Engineer: The target is the sulfurtransferase complex subunit TusB from Hahella: MVLHIFNKGIRHRELLKTCAELIGPDDSLLLIEDGVIWAKEHRENALIQGLLDAGVKVYALKEDLMARGIAAADAIAIADYAQFVELTERHPRSVSWF

The starting nanobody, numbered sequentially, is: QVQLQESGGGLVQAGGSLRLSCAASGRTISPFSMGWFRQAPGKEREFVAAISGIDDKTYDADSVKGRFAISRDNAKNTVYLQMNSLKPEDTAVYYCAAKKSVNRDYSAEEFDYWGQGTQVTVSS

In silico complex, binder last:
């Protein structure tokens, strides 16, 4: 189980694509900072939808969503900073996509 | 949109068992925390059990501890409540609920999506 942490916005779609190709079904994706843009309901979210369809748990950081006025799509869970810590404790490894 | 539908309720004699199911549709619920609540006539809705979306840890109300168990099957997009050693005071409408926030506050107001409920009646 790996926690993938992704902080890049829409200009880094190729990085998200690489992340999605390497992410396993027992892994989790945490969107933080500008990366929370990918939590929005939008047709260009085919990468995120593909992960959800594969059973990957996708979270977005509450503080970063609020700071940017972004509403997370229905299938995206919302983690605050305390739950960010819990996610890192639950996963033996973390990978940052910065 | 997430839609939740409970099933498995019915009439059962005291000491008996029932298993409630909550089927989710529209979206996967695997990252969400899930809960069961119940409401008897003339009473406030009461927390029964919850399962965390982060680590699948379960939390039970004292009134049902040791008798009820919440579980989930993410492949079926379904949550269960196994109810054993049922008592007449367990008679209520049981509601399944989901919360997108994965914090550990299981107050009813923290839950975003609710089912319509299933009746459980325990006769003496």
């Amino acid at each position: 189980m790996v926690l993938h942490i992704f902080n890049k916005g829409i200009r880094h779609r190729e990085l998200l694509k690489t992340c999605a190709e390497l992410i396993g079904p027992d892994d989790s994706l945490l969107l933080i900072e500008d990366g929370v843009i990918w939590a929005k309901e939008h047709r260009e979210n085919a990468l995120i939808q593909g992960l959800l369809d594969a059973g990957v748990k996708v979270y977005a950081l509450k503080e970063d969503l609020m700071a940017r006025g972004i509403a997370a799509a229905d299938a995206i869970a919302i983690a605050d900073y305390a739950q960010f810590v819990e996610l890192t404790e639950r996963h033996p490894r973390s990978v940052s996509w910065f | 949109q997430v839609q939740l539908q409970e099933s498995g309720g019915g009439l059962v004699q005291a000491g008996g068992s029932l298993r409630l199911s909550c089927a989710a549709s529209g979206r996967t619920i695997s990252p969400f925390s899930m809960g069961w609540f119940r409401q008897a006539p003339g009473k406030e809705r009461e927390f029964v059990a919850a399962i965390s979306g982060i680590d699948d840890k379960t939390y039970d109300a004292d009134s049902v501890k040791g008798r009820f168990a919440i579980s989930r099957d993410n492949a079926k997009n379904t949550v269960y409540l196994q109810m054993n050693s049922l008592k007449p005071e367990d008679t209520a409408v049981y509601y399944c609920a989901a919360k997108k926030s994965v914090n550990r506050d299981y107050s009813a107001e923290e839950f975003d999506y609710w089912g319509q409920g299933t009746q459980v009646t325990v006769s003496s």

Analyst: All structures and binding effects here are computed, not measured.

Engineer: The first candidate is Phe32→Asn in CDR1, where the phenylalanine rests against the target's Ala75 and Ala77. Is the prediction better, worse or a tie?

Analyst: A tie, so the starting design remains the baseline. Asn32 finds no lasting partner, which suggests the aromatic ring contributes little.

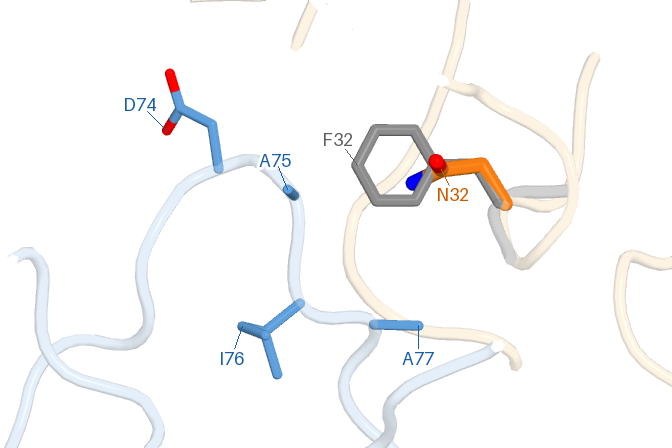
Phe32→Asn near target Ala75 and Ala77, with the old side chain gray, the new one orange and target residues blue. Here and below, any dashes link polar atoms that lie close in one sampled model; some don't hold up in repeat predictions, and the text doesn't count them.

Engineer: Next is Ser30→Trp/Arg104→His. Ser30 in CDR1 grazes target Lys57, and Arg104 in CDR3 forms a salt bridge with target Glu86. Which way does predicted affinity move?

Analyst: Neither way, and the baseline stays. Trp30 lies against target Gly55, while His104 hydrogen-bonds to Glu86. The substitutions could each be neutral or could offset each other.

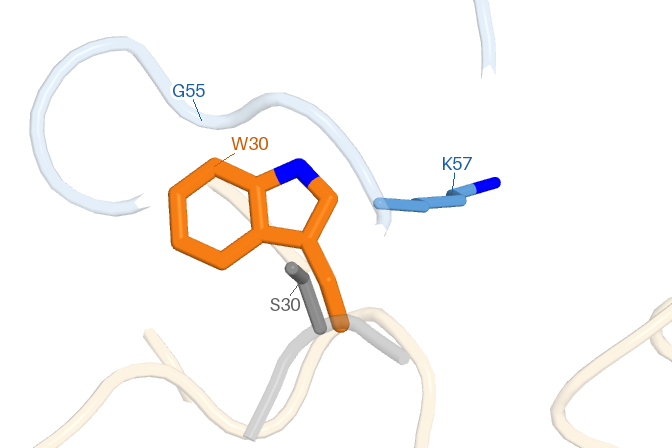
Ser30→Trp with target Gly55 and Lys57.

Engineer: Gly53 in CDR2 makes backbone hydrogen bonds to target Lys57 and Tyr59. Does Gly53→Arg bind better or worse in the model?

Analyst: Worse. Those bonds disappear, and the arginine presses its positive charge close to Lys57. Bulk and repulsion probably spoil the close approach that glycine allows.

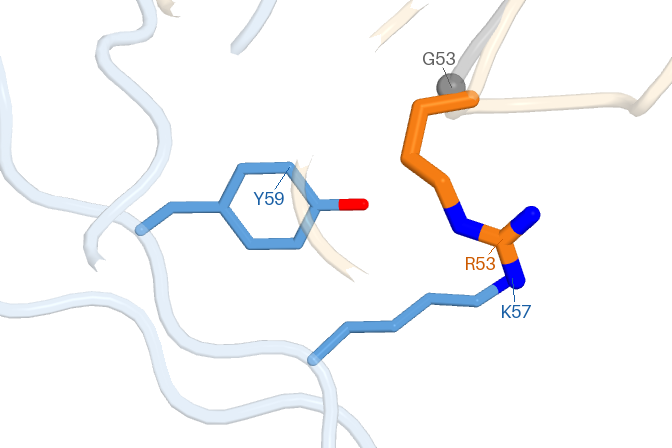
Gly53→Arg with target Lys57 and Tyr59.

Engineer: How would you tag Ser30→Thr/Arg104→Gln, replacing the serine near target Lys57 and the arginine paired with Glu86?

Analyst: Predicted worse. Thr30 packs against Lys57, and Gln104 hydrogen-bonds to Glu86. Losing the charge pair may hurt, but the histidine candidate also lost it and tied, so the cause is uncertain.

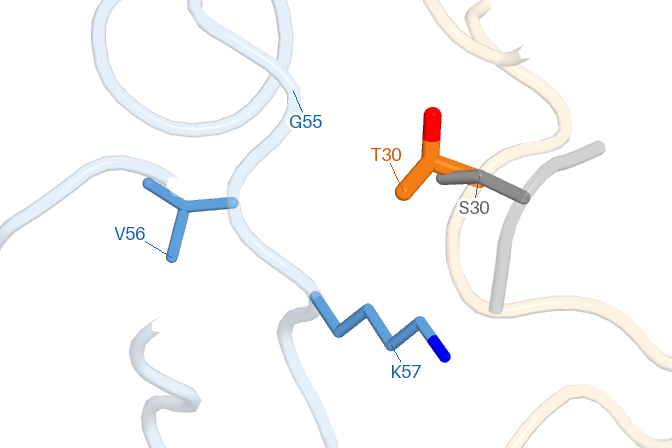
Ser30→Thr beside target Gly55, Val56 and Lys57.

Engineer: Consider Pro31→Asn/Ser101→Leu. Pro31 in CDR1 sits against target Lys57 and Ala77, and Ser101 in CDR3 just reaches target Ile78. Where does expected affinity go?

Analyst: Upward, and this becomes the baseline. Asn31 still touches Lys57 and hydrogen-bonds to the target backbone at Val58 and Ala75, which proline, lacking a donor, cannot do. Leu101 packs against target Lys62, Ile78 and Ala79. Either substitution, or both, could supply the gain.

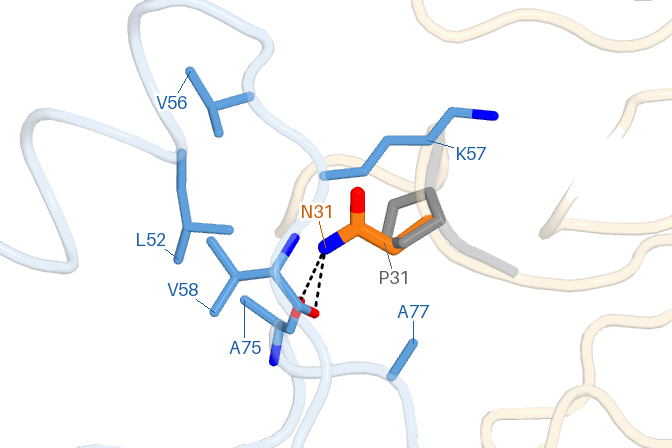
Pro31→Asn among target Lys57, Val58, Ala75 and Ala77.

Engineer: Arg104→Tyr replaces the salt-bridge partner of target Glu86. Is modelled binding better or worse than the baseline's?

Analyst: Worse. The tyrosine only brushes target Gln83 and Glu86, so it seems to give up the salt bridge for little in return.

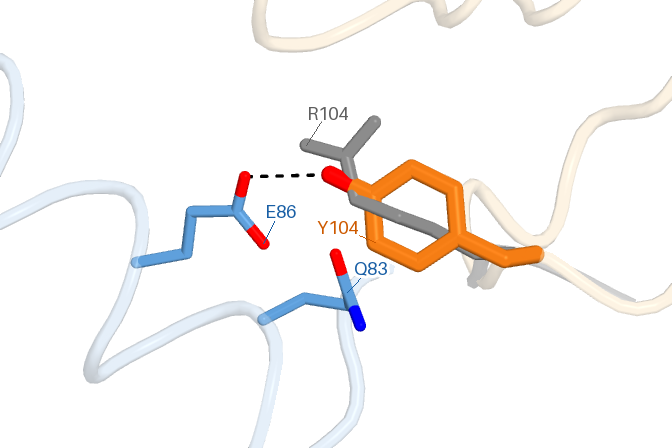
Arg104→Tyr with target Gln83 and Glu86.

Engineer: In CDR1, Thr28 lightly touches target Leu52, and Phe32 lies on Ala75 and Ala77. What tag does Thr28→Ile/Phe32→Ile get?

Analyst: Predicted better, so both join the baseline. Ile28 packs against target Asp74, and Ile32 against Ala77. Nearby, binder Val2 takes over from Gln1 at Asp74, and binder Ser30 gains a backbone hydrogen bond to target Lys57. The loop may settle more snugly, though neither isoleucine can be credited alone.

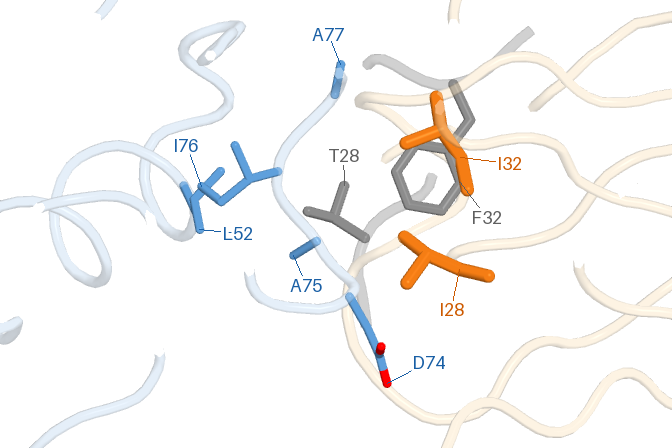
Thr28→Ile/Phe32→Ile near target Leu52, Asp74, Ala75 and Ala77.

Engineer: Ser107 in CDR3 has no persistent contact with the target. Which way does Ser107→Gly shift predicted affinity?

Analyst: It is about unchanged, and the serine stays. Glycine makes no contact either, as expected away from the interface. Target Arg90 trades a salt bridge with binder Asp55 for a hydrogen bond to the backbone of binder Ile54, with no evident cost.

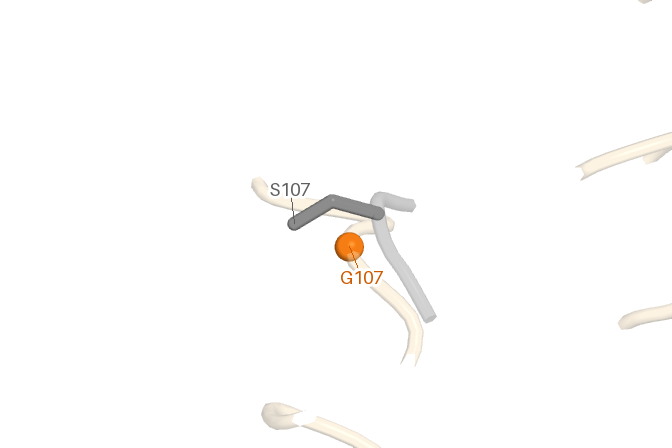
Ser107→Gly, with no target residue close enough to draw.

Engineer: Now take Asp56→Asn/Leu101→Arg. Asp56 in CDR2 skims target Lys57, and Leu101 rests on target Ile78. Better or worse in the model?

Analyst: Worse. Asn56 drops out of contact, while Arg101 still lies on Ile78. Binder Asp55 loses its salt bridge to Arg90, and binder Lys100 its hydrogen bond to target Ala73. Removing an acid near Lys57 or placing a charge on hydrophobic Ile78 could each be responsible.

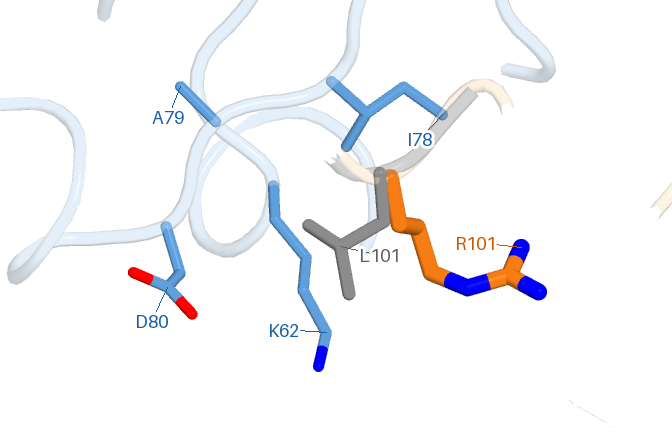
Leu101→Arg near target Lys62, Ile78, Ala79 and Asp80.

Engineer: Arg104→Tyr comes up on the present baseline, where the arginine still pairs with target Glu86. Better, worse or tie?

Analyst: Better, by prediction, and it is carried forward. Tyr104 now both hydrogen-bonds to Glu86 and packs against it, and binder Ile54 regains contact with target Leu87, although the Asp55 bridge to Arg90 goes. Only Ile28 and Ile32 distinguish this from the earlier tyrosine candidate, so they may position the binder to let the ring engage.

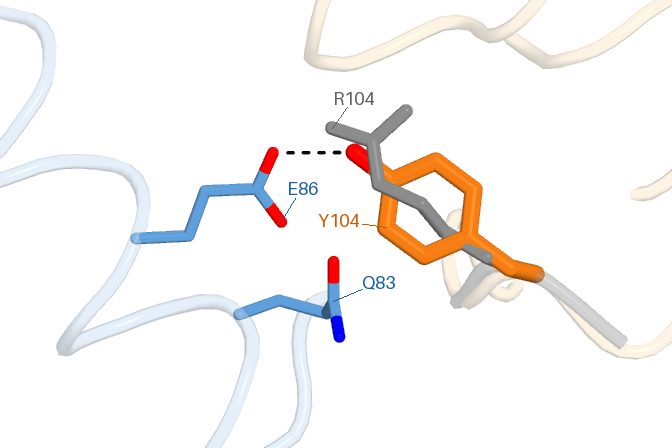
Arg104→Tyr beside target Gln83 and Glu86.

Engineer: What about Ile54→Val/Lys100→Ser? Ile54 in CDR2 nestles among target Tyr59, Gln83, Glu86 and Leu87. Lys100 in CDR3 hydrogen-bonds to the target backbone at Ala72 and Ala73, lies against Ala72, Asp74 and Ile78, and pairs backbones with Ile78. Which way does expected affinity go?

Analyst: Sharply downward. Val54 loses Tyr59 and Gln83, and Ser100 keeps only the Ile78 contacts. Both side chains are probably too short, though this candidate cannot divide the loss between them.

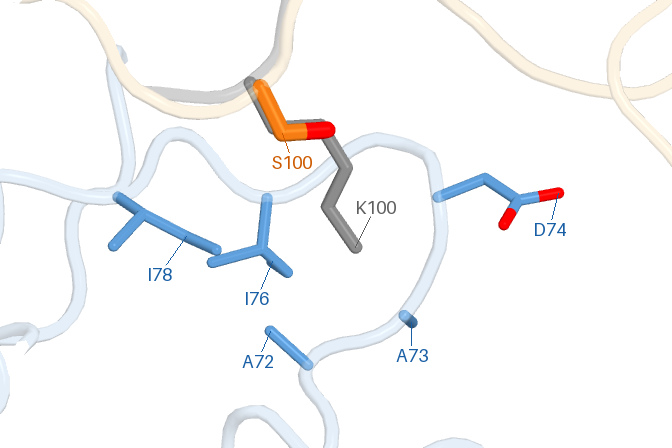
Lys100→Ser with target Ala72, Ala73, Asp74 and Ile78.

Engineer: In this baseline, Asp55 in CDR2 sits near the like-charged target Glu86 and makes a backbone hydrogen bond to Arg90, while Asp56 forms a salt bridge with target Lys57. Is Asp55→Thr/Asp56→Glu predicted to bind better or worse?

Analyst: Worse. Glu56 keeps the salt bridge, but Thr55 makes only glancing contact with Glu86 and Arg90. Relief from repulsion apparently does not make up for the weaker hold on Arg90.

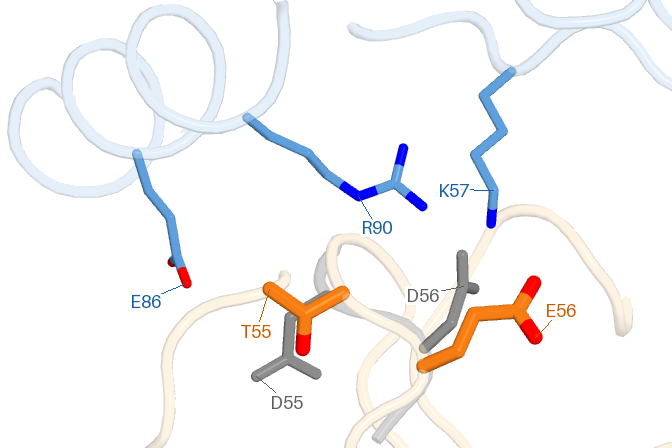
Asp55→Thr/Asp56→Glu with target Lys57, Glu86 and Arg90.

Engineer: How would you tag Asp56→Glu alone, changing only that partner of target Lys57?

Analyst: A predicted tie, so Asp56 stays. Glutamate preserves the salt bridge and adds some packing on Lys57. Either acid seems to serve, which points to Thr55 as the trouble in the previous candidate.

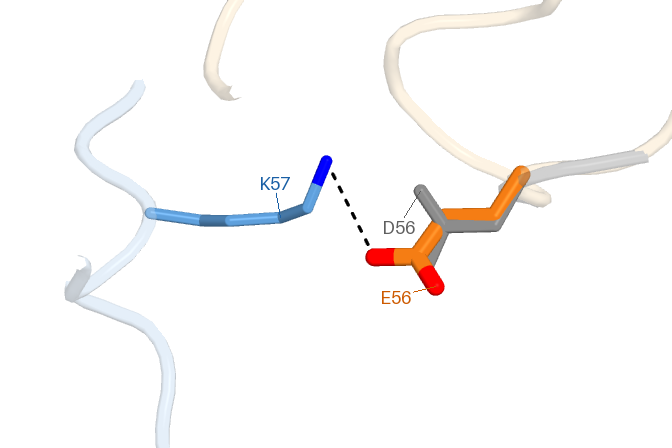
Asp56→Glu with target Lys57.

Engineer: Ile54→Val alone trims the side chain touching target Tyr59, Gln83, Glu86 and Leu87. Where does modelled affinity move?

Analyst: Downward. Valine holds Glu86 and Leu87 and gains a backbone hydrogen bond to Arg90, but no longer reaches Tyr59 or Gln83. Isoleucine's extra carbon probably fills the space between strand and helix. The drop is smaller than with Ser100 included, implicating that substitution too.

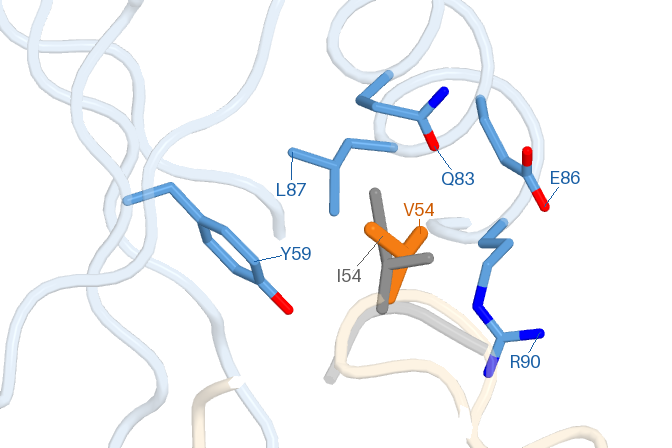
Ile54→Val among target Tyr59, Gln83, Glu86, Leu87 and Arg90.

Engineer: Asn31 hydrogen-bonds to the target backbone at Val58 and Ala75. Does Asn31→Thr leave predicted binding better or worse?

Analyst: Neither; it looks about equal, and Asn31 stays. Threonine keeps the Ala75 bond, while the Val58 bond and binder Ser30's bond to Lys57 disappear. Those seem dispensable when a small polar side chain still reaches Ala75.

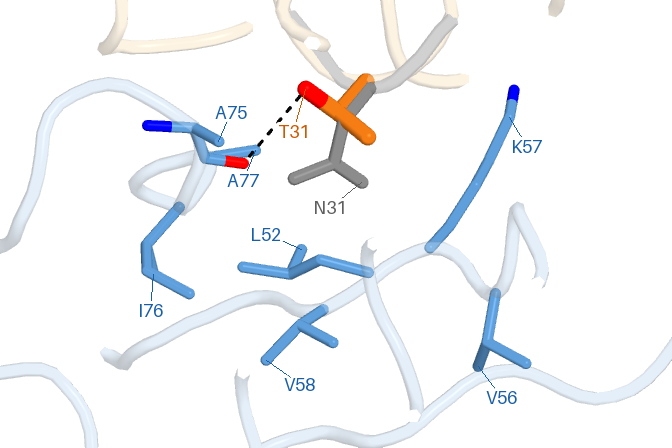
Asn31→Thr near target Lys57, Val58 and Ala75.

Engineer: Lys100→Val changes the residue that spans target Ile78 and the loop from Ala72 to Asp74. What is its tag?

Analyst: Predicted far worse. Like serine, valine retains the backbone pairing and packing with Ile78 but loses the loop. With a short polar and a short hydrophobic residue both falling short, lysine's length and terminal amine are the likely essentials.

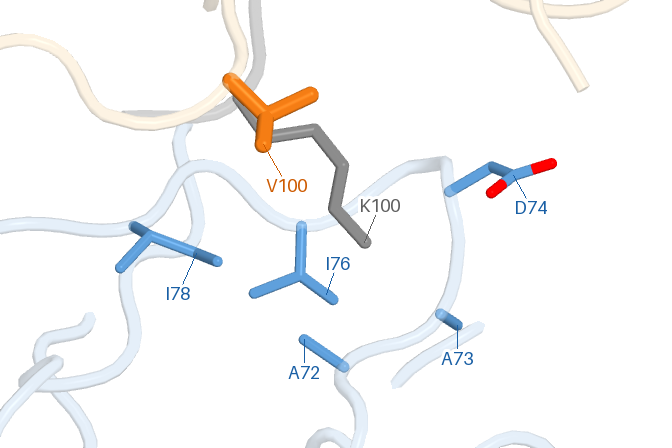
Lys100→Val with target Ala72, Ala73, Asp74 and Ile78.

Engineer: Which design comes out best overall?

Analyst: The one carrying Thr28→Ile/Pro31→Asn/Phe32→Ile/Ser101→Leu/Arg104→Tyr. It is predicted to bind far better than the start, with a confidently modelled interface.

Its sequence is: QVQLQESGGGLVQAGGSLRLSCAASGRIISNISMGWFRQAPGKEREFVAAISGIDDKTYDADSVKGRFAISRDNAKNTVYLQMNSLKPEDTAVYYCAAKKLVNYDYSAEEFDYWGQGTQVTVSS

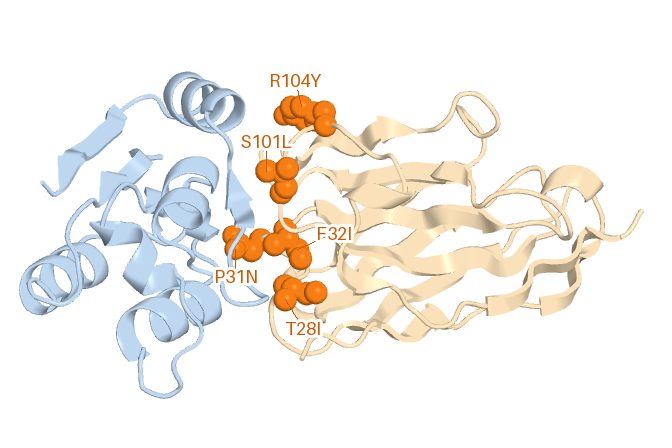
The whole final complex, with the target pale blue, the binder pale orange and side chains that differ from the start as orange spheres.

Engineer: What does this target want from a binder?

Analyst: Above all, the predictions favor lysine at binder position 100, reaching the backbone of the target's Ala72 and Ala73, while the main chain at binder positions 100 and 102 pairs with target Ile78. In CDR2, they favor glycine at 53 against target Lys57 and Tyr59, isoleucine at 54 between Tyr59 and the helix bearing Leu87, aspartate at 55 by Arg90, and either acid at 56 facing Lys57.

A small hydrogen-bonding residue at binder 31 with leucine at 101 is favored as a pair, as are isoleucines at 28 and 32. Tyrosine at 104 suits target Glu86, but only with those isoleucines present. The predictions argue against shortening binder residues 54 or 100, and against putting a bulky positive side chain at 53, beside the target's Lys57.